A binder for this site on the DUF695 domain-containing protein from Pseudooceanicola faces a mixed surface, where aromatic rings lie among acidic, basic and amide side chains. The chemical problem is to cover the nonpolar parts without leaving the nearby polar groups short of partners.

Target sequence: MLGFIFGRKAPFAPPEDWQDLQVPGPSGLRLTVNRALETWDKRFDFGVLLRIRLARPNGPDPGPFQTRLLALGAPEGRALLAAVLAETDGWVFYCYSVSLHEAQTLQEALTGEFPGPAVAISVERDNFWQVYRELLTS

Starting binder, a helical minibinder of 75 residues: MSRERAVEFALRLLERLPGFIARARRQGDRRSERRLRRLRRRLARALAEGASEEELFDIDDEAAPVARRVVARRR

Structure prediction before any mutation:
Amino acid sequence: MLGFIFGRKAPFAPPEDWQDLQVPGPSGLRLTVNRALETWDKRFDFGVLLRIRLARPNGPDPGPFQTRLLALGAPEGRALLAAVLAETDGWVFYCYSVSLHEAQTLQEALTGEFPGPAVAISVERDNFWQVYRELLTS
Amino acid sequence: MSRERAVEFALRLLERLPGFIARARRQGDRRSERRLRRLRRRLARALAEGASEEELFDIDDEAAPVARRVVARRR
């Protein structure tokens, strides 16, 4: 039933409502967040968080990096971009994946394409989206 | 992840579990309701006894697929 398996997959289209927030804490913090995910019940299918840190000045530019991140993450919901935090010293991309395996696959692809210490990736479980909630309440 | 951070995650899960339990009950999903009630008790006991980061995340990982099933259904 291989055709049935492929026929079950609809285009992955999470809801989007991107907002820019000015965080009142340390100067220079700007958060761009997809607020539609807050009430999206399917977000709990994505229980593994990747934090992807790009460091100034030696890291890649955030625009081209985001384009590659989204391309590498598109299949099967491998990475769902939830937020981008702009810090004084760089950027942090917050992505949720369906599994540790898919997150590690993405991590390996990104570190192969962007080698070096200026791109740092951590993978941790966040089954109940607690980190995302913390971003919204900071 | 530090143990302090694992405790924070566990406390937030403990706050959320009653909502998942209530939803499972409204759906008539007795199996999920019972499992979530057991996990809530286990989580509360683990927190009270100072359980390791690993045990707290094991409970979190056990709760996730049950909660996911419960939220996938309509009320």

The site spans a helical stretch of the target around F44 and a segment that runs from a strand (E124, R125), through a loop (D126 to W129), into a helix beginning at Q130. The binder meets it with helices 1 and 3. Every structure here, and every verdict on whether an edit helps, hurts or leaves binding alone, comes from computation rather than measurement. Each mutant is compared with its parent, the best design up to that point.

## Mutant 1: D61W

D61W against the parent, in predicted binding: a large advantage to the parent, which stays. On binder helix 3, D61 lies against target R125, forms a salt bridge with it and hydrogen bonds to target N127. With tryptophan there, the model cannot place the binder reliably. An indole has no charge to offer the arginine and needs much more room, so lost polar pairing and crowding are both plausible causes.

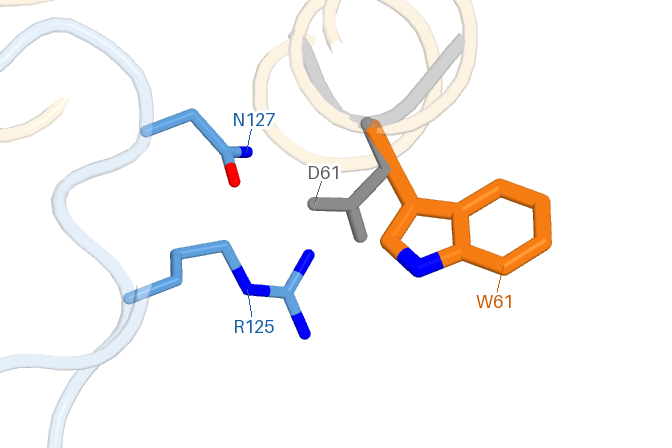
D61W laid onto the parent's pose near target R125 and N127, with the old side chain gray, the new one orange and target residues blue. The close-ups each come from a single predicted structure, whose polar contacts are dashed; only those that persist from model to model count as bonds in the text.

## Mutant 2: R12F

From what the model says, R12F likely enhances binding. R12, on binder helix 1, touches only target Q130, whereas phenylalanine reaches F128 and R133 as well. A ring can rest against both an aromatic neighbor and the flat face of an arginine, and the edit removes a positive charge from the vicinity of R133. These benefits appear to outweigh binder R16 losing its hydrogen bond to the F128 backbone and its packing with R133. Binder F9 also gains a backbone hydrogen bond with target Q130. R12F is carried forward.

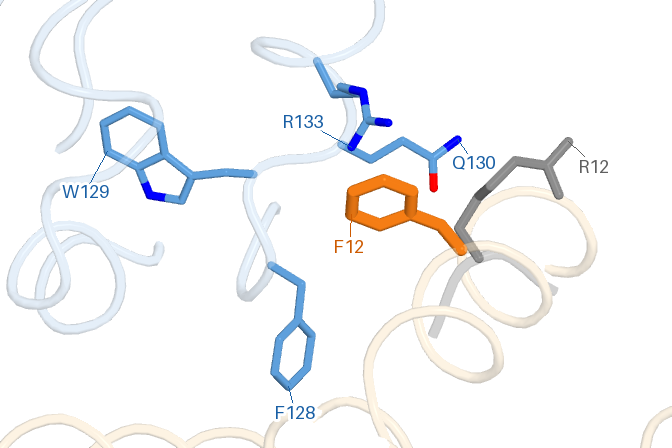
R12F with target F128, W129, Q130 and R133.

## Mutant 3: F9D and R23F

The variant with F9D and R23F is predicted to be a much weaker binder than the parent, and both edits are dropped. In the parent's helix 1, F9 covers target D126 and Q130, while R23 forms a salt bridge with target D41. The mutant has no dependable docked structure. Aspartate would put a negative charge near D126, and phenylalanine cannot pair with D41, but the damage cannot be apportioned between them.

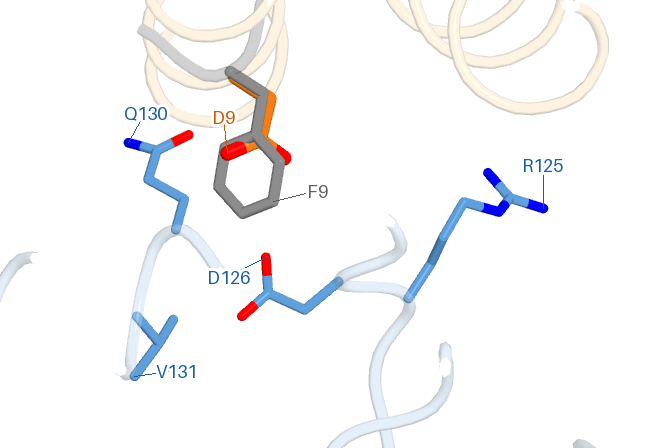
F9D with target R125, D126, Q130 and V131.

## Mutant 4: R23M

If the binder is given R23M, it will likely bind the target worse. Methionine keeps a long, flexible side chain but gives up the salt bridge to target D41, and it finds no lasting contact in exchange. Binder R74 pairs with D41 instead, and binder R68 gains a hydrogen bond to the backbone of target F44, yet these do not make up the difference. The charge at position 23 seems to be what matters, and the parent keeps R23.

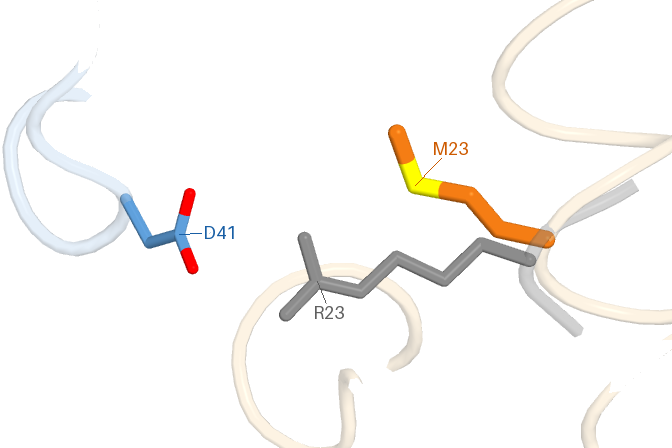
R23M with target D41.

## Mutant 5: R5W

With R5W, the predicted advantage lies heavily with the parent, which is retained. Near the start of binder helix 1, R5 forms a salt bridge with target E134, although it also sits close to the like charge of target R51. Tryptophan would remove that repulsion along with the bridge, and the resulting complex is too uncertain to interpret. A bulky, neutral ring is probably a poor substitute for a flexible cation among these charges.

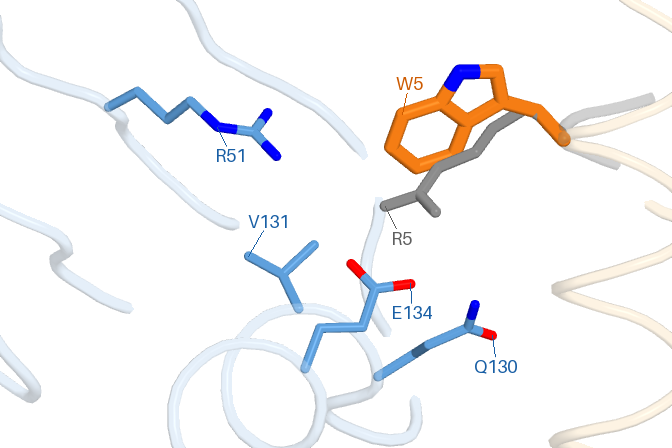
R5W laid onto the parent's pose near target R51, Q130, V131 and E134.

## Mutant 6: E8R

The model suggests that E8R diminishes binding, so it is not kept. E8, on binder helix 1, lies near the similarly charged target E134, and arginine turns that repulsion into a salt bridge. However, binder R5 loses its own bridge to E134 and pairs with target E124 instead. The new arginine thus takes over a partner already in use. The contacts do not make clear why this exchange comes out behind.

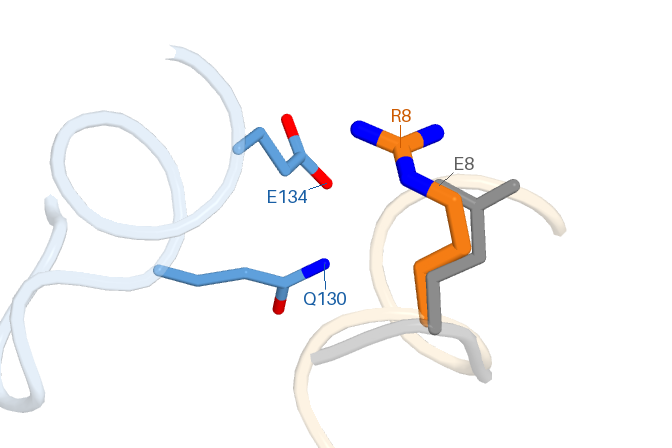
E8R with target Q130 and E134.

## Mutant 7: A67V

The A67V variant is computed to be a stronger binder than the parent. On binder helix 3, alanine reaches only target F128, while valine touches both F128 and F44. Its two added methyl groups probably fill space between the rings, joining the two parts of the site with one nonpolar side chain. Nearby, binder R68 gains a hydrogen bond to the F44 backbone, and binder A64 loses contact with F128. This mutant becomes the parent.

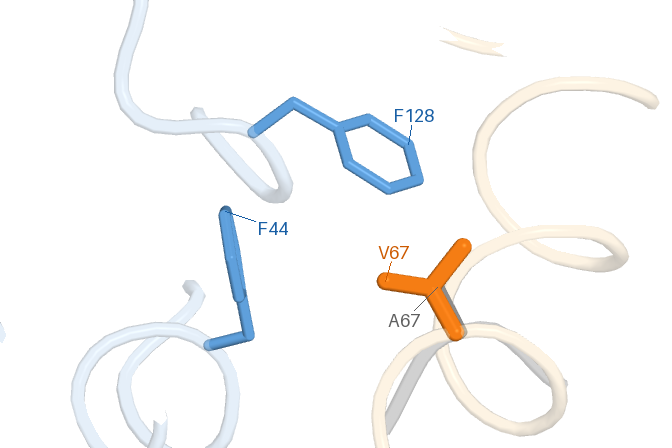
A67V with target F44 and F128.

## Mutant 8: E4A and F9L

Given E4A and F9L together, the binder will likely bind the target better. Both are on helix 1, where position 4 makes no persistent target contact as either residue. At position 9, phenylalanine lies against target D126 and Q130; leucine lies against R125 and Q130, and the backbone hydrogen bond with Q130 is gone.

Binder R5 also changes partners. It leaves target E134 and the unfavorable neighborhood of R51, forms salt bridges with target E124 and D126, and hydrogen bonds to Q130. The smaller leucine may open this route, but neither edit is tested alone, so the gain belongs to the pair. Both are carried forward.

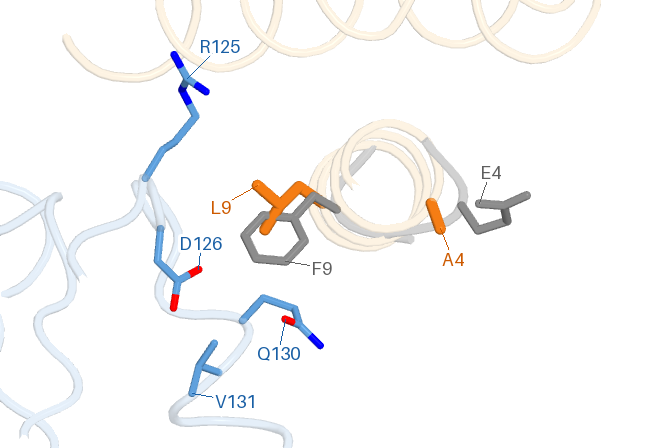
F9L and E4A, with target R125, D126, Q130 and V131.

## Mutant 9: L13Q

Setting L13Q against the parent, the prediction strongly favors the parent. L13, on binder helix 1, is one of several side chains surrounding target F128. With glutamine, no trustworthy binding arrangement emerges. The two residues are similar in size, which points to polarity as the problem: an amide in this nonpolar cluster would shed water with little chance of replacing its hydrogen bonds. L13 stays.

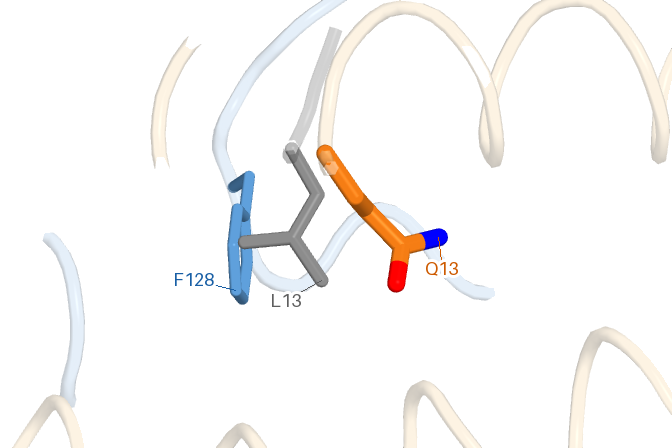
L13Q with target F128.

## Mutant 10: V67A

According to the model, V67A likely diminishes binding sharply, and valine is retained. Going back to alanine preserves the contact with target F128 but loses the one with F44. Helix 1 shifts its contacts too: binder R5 loses target D126 and again approaches target R51, while binder E8 loses the hydrogen bond and packing it has with target Q130 in the parent. Valine is therefore preferred to alanine in two different backgrounds, supporting the idea that spanning both rings steadies the interface.

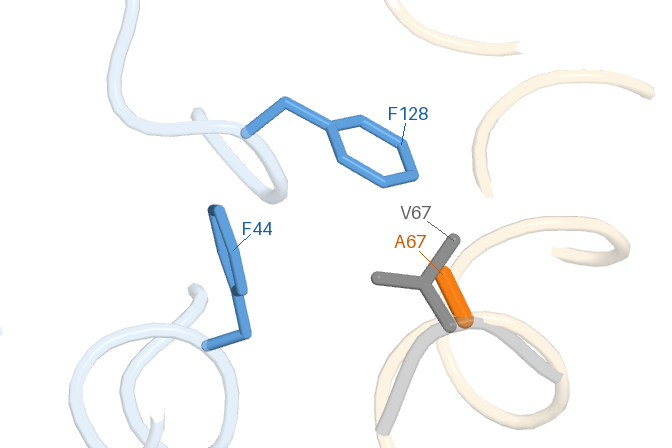
V67A with target F44 and F128.

## Mutant 11: R5D

The R5D variant is expected to bind far more weakly than the parent and is set aside. Binder R5 now pairs with target E124 and D126 and hydrogen bonds to Q130. Aspartate would bring a short, negative side chain toward those two acids, and the model settles on no credible complex. Together with R5W, this suggests that the position needs positive charge and reach, whichever target acid it meets.

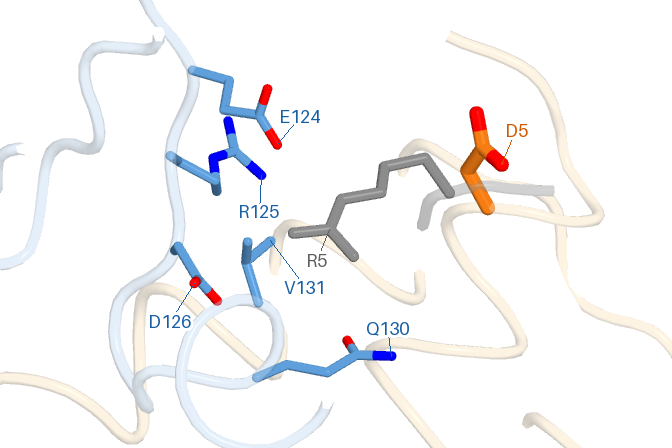
R5D with target E124, R125, D126, Q130 and V131.

## Mutant 12: F57L

If the binder is given F57L, it will likely bind the target about the same, so the parent stands. On binder helix 3, leucine rests against target R125 just as phenylalanine does, implying that this contact needs no aromatic ring. The salt bridge from binder R5 to target D126 and the contacts of binder E8 with target Q130 disappear without evident cost. Their loss alone is thus unlikely to explain the V67A result.

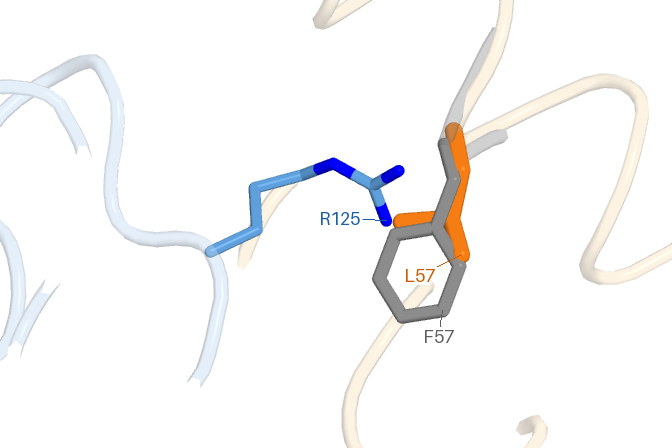
F57L with target R125.

## Mutant 13: V71I

For V71I, the computed comparison goes to the parent, and valine remains. Toward the end of binder helix 3, both residues touch target D41 and F44, and the mutant even adds a salt bridge between binder R68 and target D45. The contacts do not explain the decline. One possibility is that the space already suits valine and accommodates an extra carbon poorly.

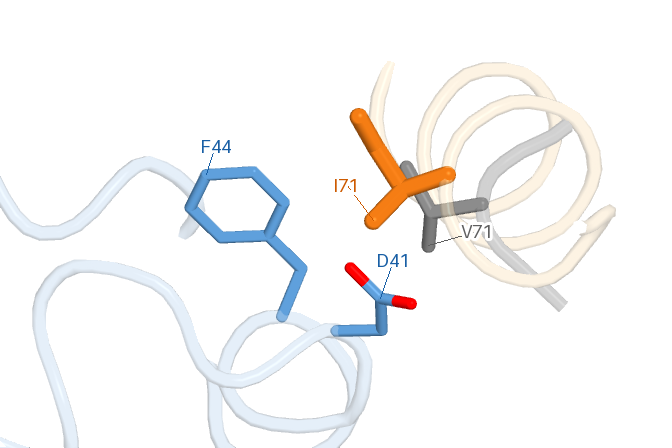
V71I with target D41 and F44.

## Mutant 14: A63R and V71P

As modelled, A63R with V71P greatly diminishes binding, and neither is adopted. In the parent's helix 3, A63 sits against target F128 and V71 against target D41 and F44. The mutant cannot be docked with any certainty. Arginine would force a long, charged side chain into a spot occupied by a methyl group, while proline removes a backbone hydrogen bond donor and tends to bend a helix. Either could be responsible.

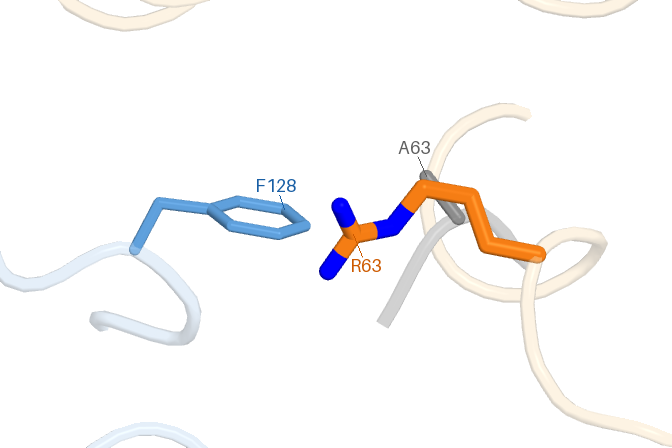
A63R laid onto the parent's pose near target F128.

## Mutant 15: F57D

The F57D variant is predicted to be little different from the parent, which keeps its place. Aspartate maintains the contact with target R125 and adds a salt bridge to it. Meanwhile, binder L9 loses R125, and binder R5 loses target D126 and comes near target R51. These changes may cancel, or a second acid may add little when binder D61 already pairs with R125. With aromatic, aliphatic and acidic residues faring alike, position 57 looks permissive.

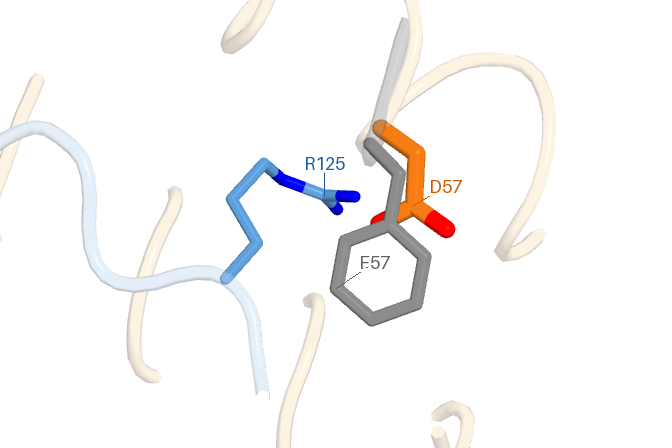
F57D with target R125.

## Mutant 16: L9S

With L9S, the binder will likely bind the target worse, so leucine is kept. Serine hydrogen bonds with target Q130, including through the backbone, but gives up leucine's packing against R125 and Q130. Binder R5 abandons target E124, D126 and Q130 and returns to E134, close to R51. Since R5 also takes that position beside phenylalanine, a medium-sized nonpolar residue at 9 may best combine surface coverage with room for the arginine.

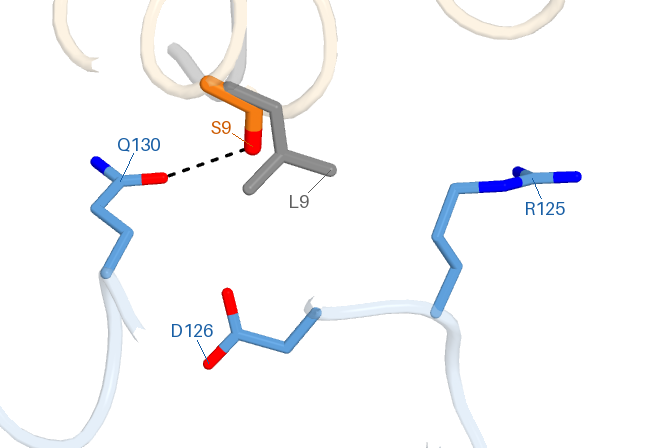
L9S with target R125, D126 and Q130.

## The resulting design

The best design overall is mutant 8, which carries E4A, F9L, R12F and A67V. It is predicted to bind far better than the starting binder, and its interface is modelled with confidence.

Final sequence: MSRARAVELALFLLERLPGFIARARRQGDRRSERRLRRLRRRLARALAEGASEEELFDIDDEAAPVVRRVVARRR

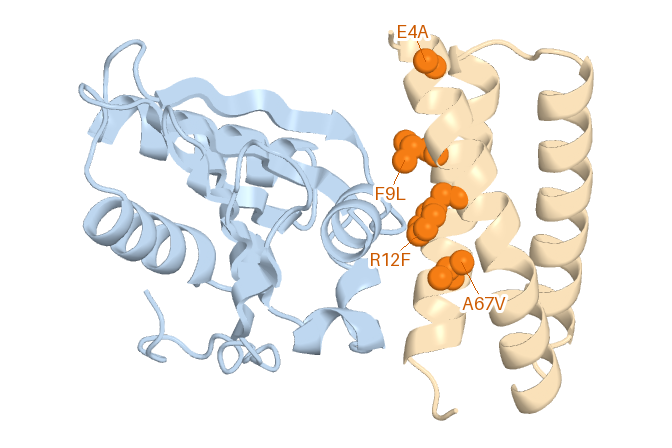
The whole final complex, with the target pale blue, the binder pale orange and the side chains that differ from the start as orange spheres.

## What this target wants

The predictions favor a nonpolar enclosure around target F128, with coverage extending to F44. Binder position 12 does better with an aromatic ring, which in the final model touches target F128, W129, Q130 and R133. Position 13 favors leucine over a polar residue, and position 67 favors valine, large enough to reach both target phenylalanines. Binder F20 and A63 also line this patch, though neither is tested alone. Position 71 prefers valine to isoleucine, and position 9 does well with leucine against target R125 and Q130.

Around that center, the predictions favor keeping specific charge pairs: binder R5 with target E124 and D126, binder R23 with target D41, and binder D61 with target R125, backed by its hydrogen bond to N127. Position 57 appears to offer the most freedom among those tried.

They argue against neutralizing or reversing those charges, putting polar side chains at 9 or 13, and shrinking 67. Bulk at 63 and proline at 71 are suspect, although they are only tried together. An added salt bridge is not enough reason to keep an edit, since those gained with E8R, V71I and F57D bring no predicted improvement.